Designing a nanobody against an actinomycete ferredoxin

The target is a ferredoxin from Actinomycetes, a member of a family of small iron-sulfur proteins that carry electrons. The site combines helical surface with neighboring loops, mixing nonpolar and acidic side chains.

Target sequence: MSTAWRIGVDERRCIGTSICAGTAPEHFRLVDGVSTPLADVVAPSEVILAAADSCPVEAITVRDTTDDRLIAPQE

Starting nanobody: QVQLQESGGGLVQAGGSLRLSCAASGSSFSFSALTWYRQAPGKQREWVATMNSYGLTFYASSVEGRFTLSRDNAKNTVYLQMNSLKPEDTAVYYCNLKRRGRKYWGQGTQVTVSS

This is the structural model for those sequences.
């Protein structure tokens, strides 16, 4: 039984703040000023939520791969 | 329910300083990111600064070197120290807290910088 998360980045929202790479360097890097996940399907991790929560333009999404539920950001 | 209360806004002359506070009730800052935004009349809301859940701080280029975030965990409060203020810093400042994907907003505090 393994649950996985899918990381998405809305490039249109991304402003190149480096917050995601600074918060979760094992999961994100900046490529040409855009936050880019190193892998888009990953094991659940608090540091991924920390990166998504820290994004000031909410460009990072985290979804549960089994039901596509939006884990972050929530309303 | 998490509630946020901003304070510390006001009128100040250019070159002056203000310290904004964002106090949280109903939850600790554990696993939380706190972001300051500002919105001037007729403009879109703008990112100012973020403290992530690990205490690392990040600033927009327009404020870096002038604004400093700090946190007092005992008071459950994040501060934004604003130095060398300019008329362009005039805006309503909002704090936003995100915790495990959930988000919460304060009501805002007005900062006015006169020349």
């Amino acid at each position: 039984m393994s649950t996985a998360w899918r990381i998405g980045v809305d490039e249109r929202r991304c402003i190149g703040t480096s917050i995601c790479a600074g918060t979760a360097p094992e999961h994100f890097r900046l490529v040409d000023g855009v936050s880019t996940p190193l892998a888009d399907v990953v094991a659940p991790s608090e540091v991924i939520l920390a990166a998504a929560d820290s994004c000031p333009v909410e460009a990072i999404t985290v979804r549960d791969t089994t039901d596509d539920r939006l884990i972050a950001p929530q309303e | 329910q998490v509630q946020l209360q901003e304070s510390g806004g006001g009128l100040v002359q250019a070159g002056g300083s203000l310290r904004l506070s964002c106090a949280a009730s109903g939850s600790s800052f554990s696993f939380s990111a706190l972001t300051w935004y500002r919105q001037a009349p007729g403009k879109q809301r703008e990112w100012v600064a973020t403290m992530n859940s690990y205490g690392l701080t990040f600033y927009a280029s327009s404020v870096e070197g002038r604004f400093t975030l700090s946190r007092d965990n005992a008071k459950n409060t994040v501060y934004l120290q604003m130095n060398s203020l300019k008329p362009e810093d005039t805006a309503v400042y909002y704090c936003n807290l995100k915790r495990r994907g959930r988000k919460y907003w304060g009501q805002g505090t007005q900062v006015t910088v006169s020349s």

Residues are numbered sequentially along each chain, not by an antibody scheme. All structures and changes in binding described here are computed, and none has been checked by measurement.

At the outset, the binder's framework residues Y37 and W47 meet target P56, while CDR2 lies against target I19, G22, T23, V47, A50 and S54. CDR3 brings basic side chains to the target's acidic E46, D53 and E58. Each step makes one substitution in the parent sequence, meaning the best design so far.

The first step is R99V, in CDR3, and by the model's reckoning this variant binds more weakly than the parent sequence. Binder R99 only grazes target D53, and the valine variant yields no reliable pose to inspect. The arginine may offer useful charge near an acidic surface or support its loop, but neither idea is established.

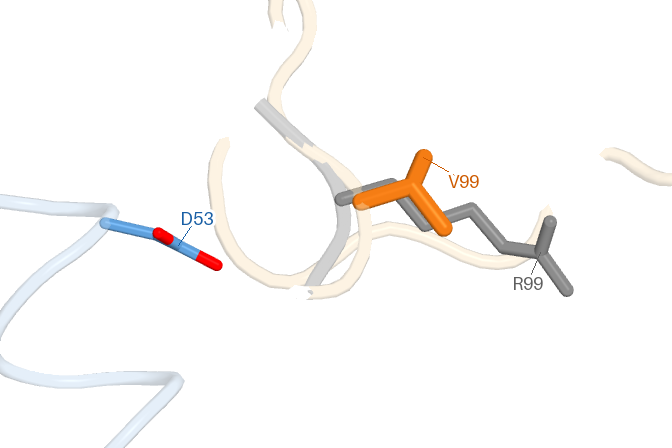
R99V beside target D53, with the old side chain gray, the new one orange and target residues blue. Dashes in these pictures mark polar contacts in a single prediction; the text counts only contacts that most of the models share.

T50H, in CDR2, is predicted to make a weaker binder. Binder T50 rests against target S54, and with histidine the model cannot place the complex confidently. A bulky ring may not fit where the small threonine sits.

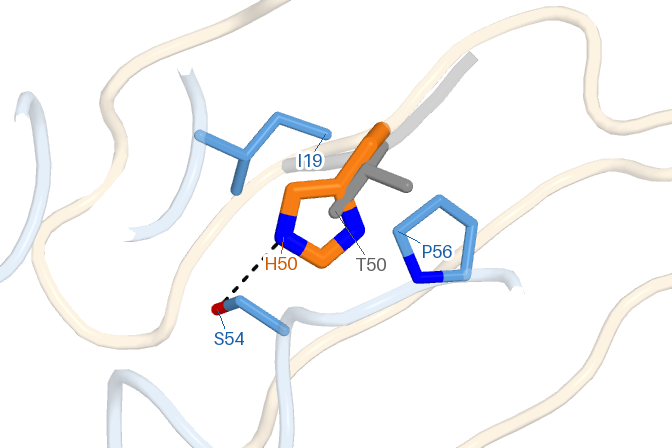
T50H with target I19, S54 and P56.

When S53P is introduced into CDR2, predicted binding improves. The serine hardly reaches target A50, whereas proline sits against it, although binder K103 loses its packing on target E58. Proline's nonpolar ring plausibly suits the alanine's methyl group, and it may also stiffen the loop. S53P joins the parent sequence.

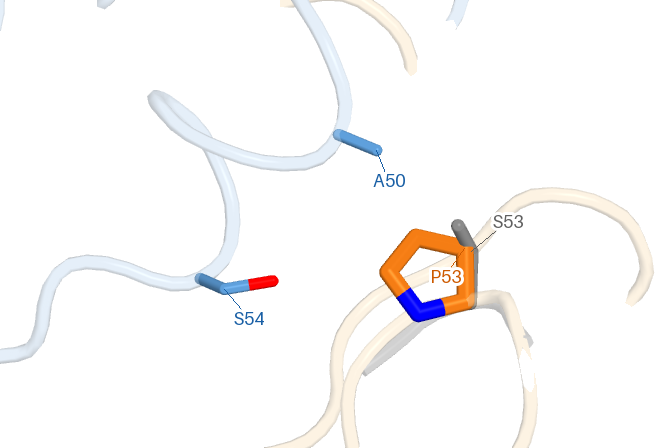
S53P with target A50 and S54.

Introducing F31L into CDR1 leaves the computed affinity about the same. The phenylalanine only brushes target E46, and leucine makes no lasting contact. Binder K98 gains a hydrogen bond to the backbone of target C55, without evident benefit, and the parent sequence keeps F31.

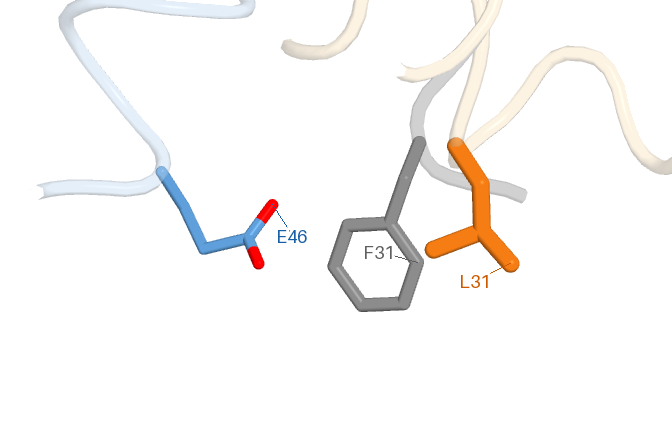
F31L beside target E46.

The G101L variant, in CDR3, is modelled to bind about as well as the parent sequence. Glycine's backbone hydrogen-bonds to target D53 and Q74. Leucine keeps only the D53 bond but nestles against target L49, I71, A72 and Q74. Binder R100 loses its contacts with target L49 and Q74, while binder F58 reaches target S18 and binder K103 bonds to the target's Q74 backbone. Gains and losses may cancel, and glycine stays.

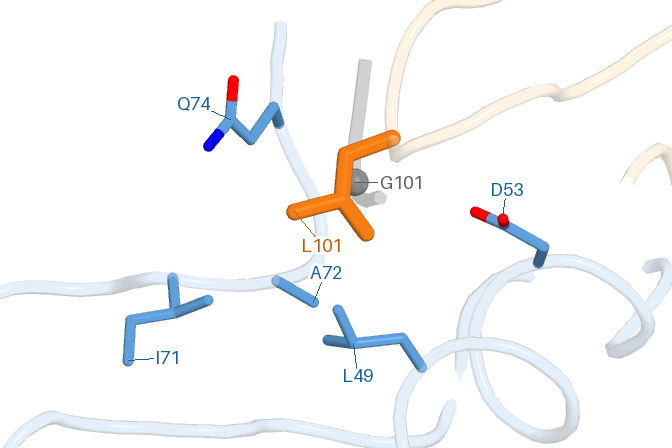
G101L with target L49, D53, I71, A72 and Q74.

G101T is predicted to be an equally effective binder. Threonine likewise keeps the backbone bond to target D53 and trades the one to Q74 for packing, here on A72 and Q74. The surrounding contacts shift as they do with leucine. Again, added packing brings no net gain, and the substitution is not kept.

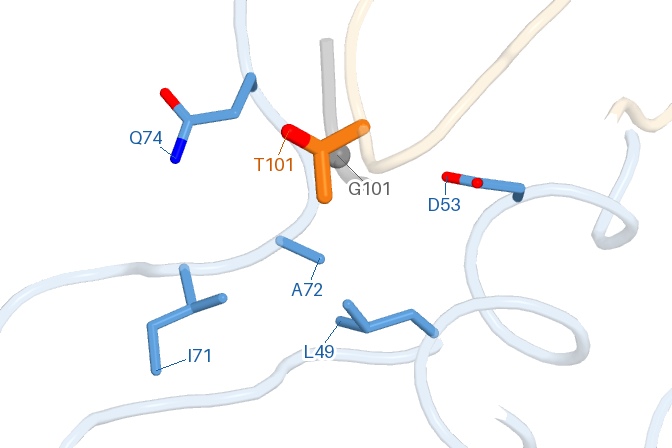
G101T with target L49, D53, I71, A72 and Q74.

When F31E is introduced, predicted binding is essentially unchanged. Glutamate gives up the light touch on target E46, and the bond from binder K98 to target C55 reappears. An acid near E46 might be repelled, but this side chain seems too peripheral for that to matter. F31 remains.

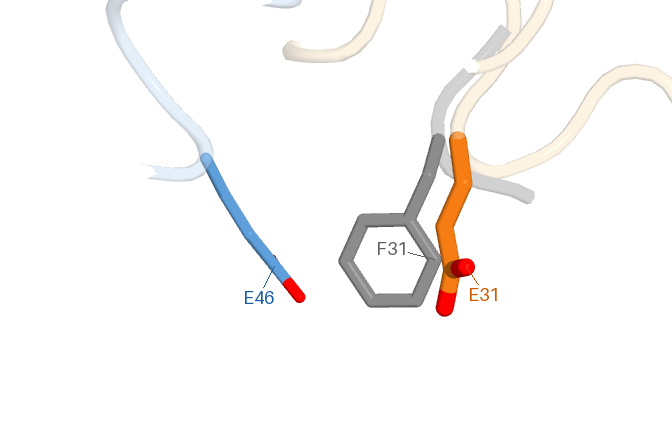
F31E beside target E46.

Introducing F58M into CDR2 roughly preserves the computed affinity. Methionine retains the ring's contact with target I19 and adds S18. Binder W47 loses I19, while binder T50, L56 and K103 pick up target I19, G22 and E58, respectively. A flexible, nonpolar chain appears able to stand in for the ring, but with no advantage, so F58 stays.

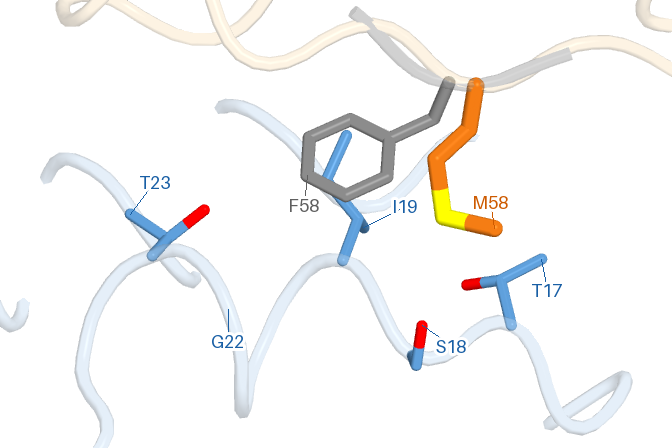
F58M with target T17, S18, I19, G22 and T23.

By the model's reckoning, Y54L in CDR2 is a weaker binder than the parent sequence. Tyrosine spans target T23, V47 and A50, whereas leucine just skims T23. This largely nonpolar patch probably needs the reach and broad face of the ring, which is retained.

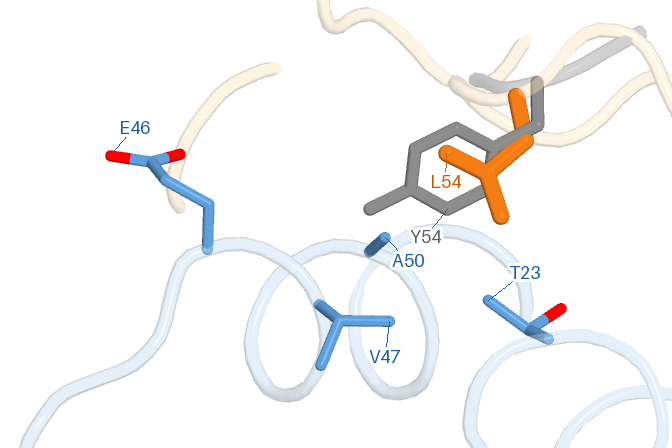
Y54L with target T23, E46, V47 and A50.

G101N is expected to bind more weakly. Asparagine lies against target Q74 but makes neither of glycine's backbone bonds, to D53 and Q74, and binder F58 gains target S18. The lost bonds go with the decline, but that does not show they cause it. The parent sequence is unchanged.

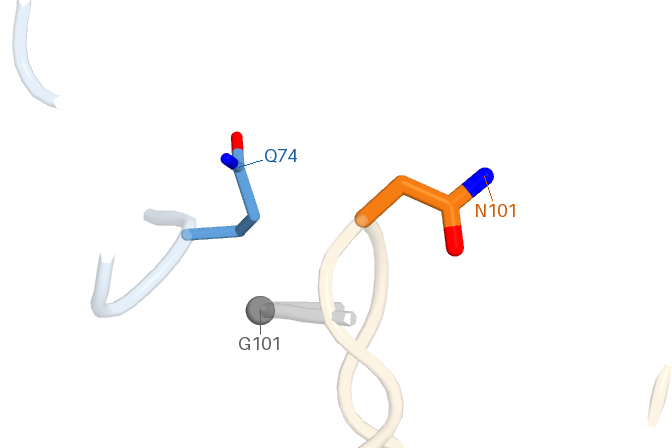
G101N beside target Q74, with the old binder laid onto the new pose.

When K103L is introduced into CDR3, predicted binding is weakened. Lysine forms a salt bridge with target E58 and lies along E75, while leucine only grazes E58 and Q74. Binder R100 also loses its backbone bond to target Q74, though binder K98 gains the one to target C55. Removing a positive charge from this acidic region is the likely cost, and K103 stays.

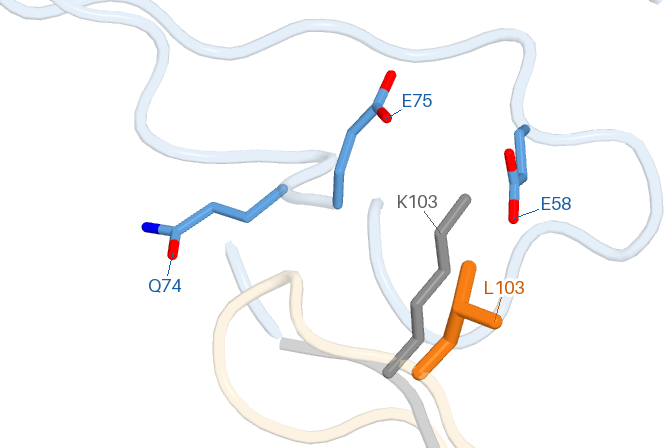
K103L with target E58, Q74 and E75.

Introducing F31A keeps the computed affinity about level. Alanine has no persistent contact with the target, so the ring's glancing touch on target E46 seems to contribute little. The substitution is not carried forward.

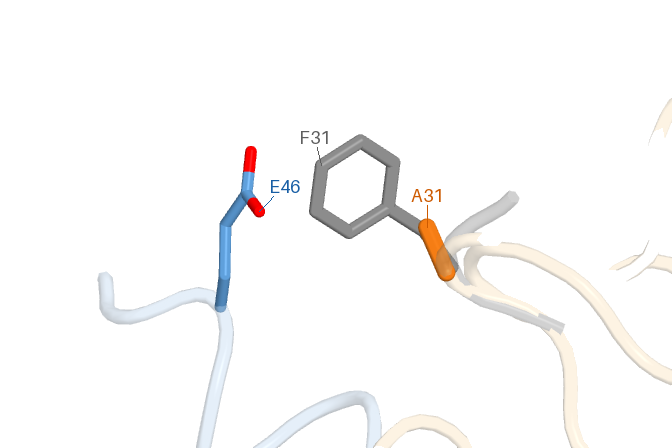
F31A beside target E46.

The F31P variant is modelled as about equal to the parent sequence. Proline also loses the touch on target E46 and makes no stable contact in its place. Binder position 31 thus appears to tolerate changes in size, charge and backbone freedom, and phenylalanine remains by default.

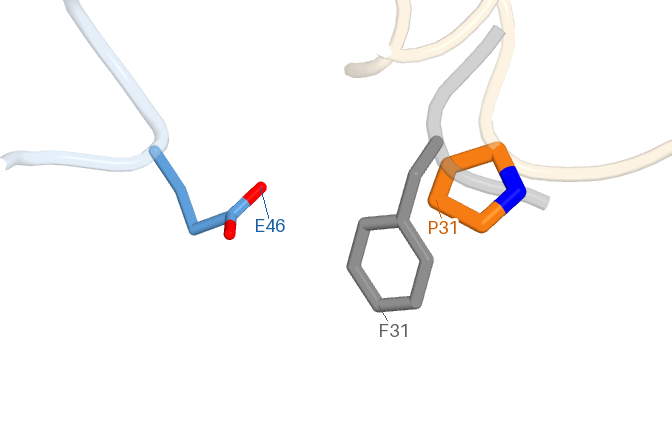
F31P beside target E46.

G101Y is predicted to be a weaker binder. Tyrosine rests on target Q74, and both of glycine's backbone bonds disappear. Binder R100 loses target L49 and Q74, while binder T50 gains target I19 and binder K98 bonds to target C55. The large ring may unsettle the loop without finding much surface to cover, and it is not kept.

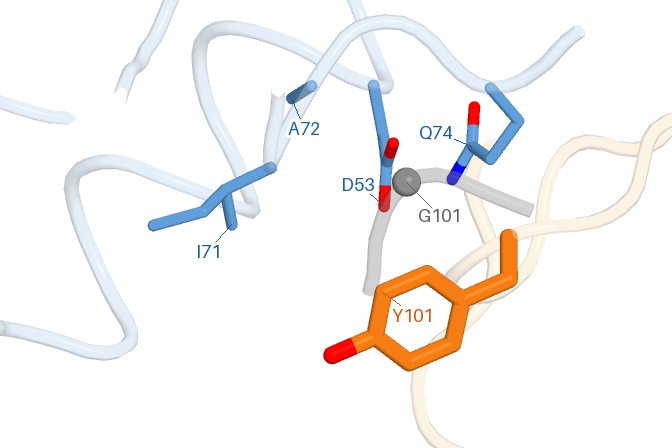
G101Y with target D53, I71, A72 and Q74.

When G101P is introduced, predicted binding improves. Proline makes neither of glycine's backbone bonds and only brushes target Q74. Its neighbor, binder R100, gives up its own backbone bonds to target D53 and Q74 and moves its salt bridge from target E46 to D53. Binder T50 gains target I19, and binder K98 bonds to target C55.

Since proline sheds the same bonds as asparagine and tyrosine, their loss alone cannot explain those earlier results. Its ring may instead favor a loop shape that positions R100 well. G101P joins the parent sequence.

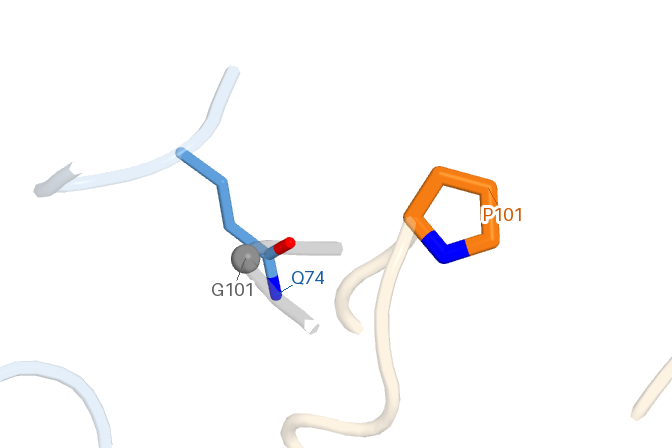
G101P beside target Q74, with the old binder laid onto the new pose.

Introducing R102N into CDR3 leaves the computed affinity much as it was. Both residues hydrogen-bond to target Q74 through their backbone, which probably explains why the side chain and its charge matter little. R102 stays.

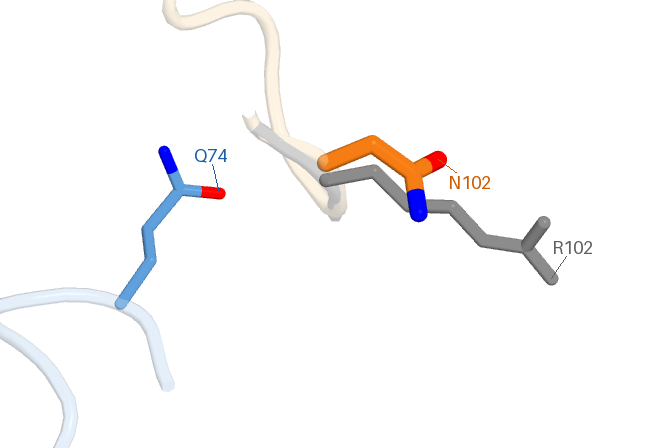
R102N beside target Q74.

By the model's reckoning, F58L is a far weaker binder than the parent sequence. Phenylalanine covers target I19 and G22, whereas leucine meets S18 and I19. Binder W47 loses target I19, and binder L56 takes up target G22. Methionine produces much the same rearrangement without a penalty, so the contacts do not explain this large drop. F58 is retained.

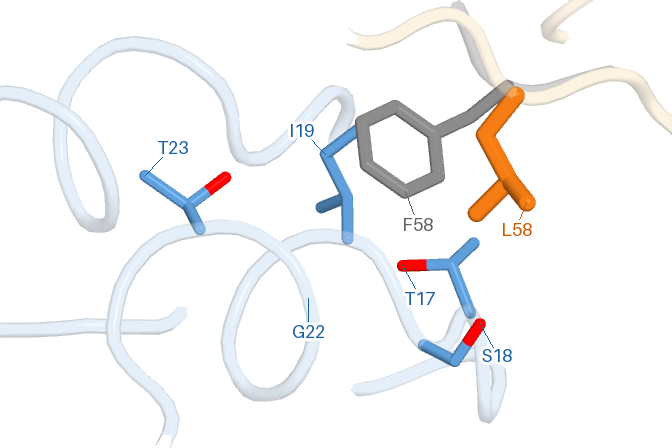
F58L with target T17, S18, I19, G22 and T23.

The best design overall carries S53P and G101P. It is predicted to bind far better than the starting nanobody, with moderate confidence in the modelled interface.

Final nanobody: QVQLQESGGGLVQAGGSLRLSCAASGSSFSFSALTWYRQAPGKQREWVATMNPYGLTFYASSVEGRFTLSRDNAKNTVYLQMNSLKPEDTAVYYCNLKRRPRKYWGQGTQVTVSS

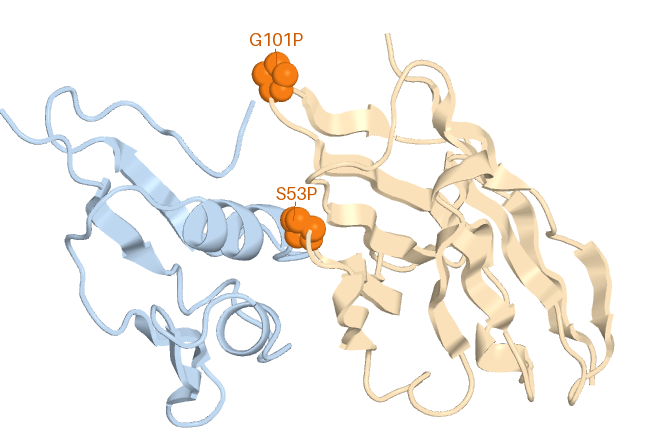
The final complex, with the target pale blue, the binder pale orange and the side chains that differ from the start as orange spheres.

Against this target, the predictions favor nonpolar cover for its exposed patches and positive charge for its acids. Binder Y54 supplies a broad ring over target T23, V47 and A50, with P53 also against A50. Position 58 covers target I19 with phenylalanine, or with methionine in the earlier parent sequence where it is tried, and position 50 does better with threonine than with histidine. Binder Y37 and W47 on target P56, A33 on target D53 and S54, and N52 on target T23 persist in the final model, though no step tests them.

In CDR3, the predictions favor K103 paired with target E58, alongside the untested salt bridges from K98 to target E58 and from R100 to target D53. Proline does best at binder position 101, probably by shaping the loop. Position 102 accepts asparagine, and position 31 is permissive before G101P, although F31 lies against target E46 and A50 in the final model. The substitutions to avoid are leucine at 54, 103 and especially 58, histidine at 50, valine at 99, and asparagine or tyrosine at 101.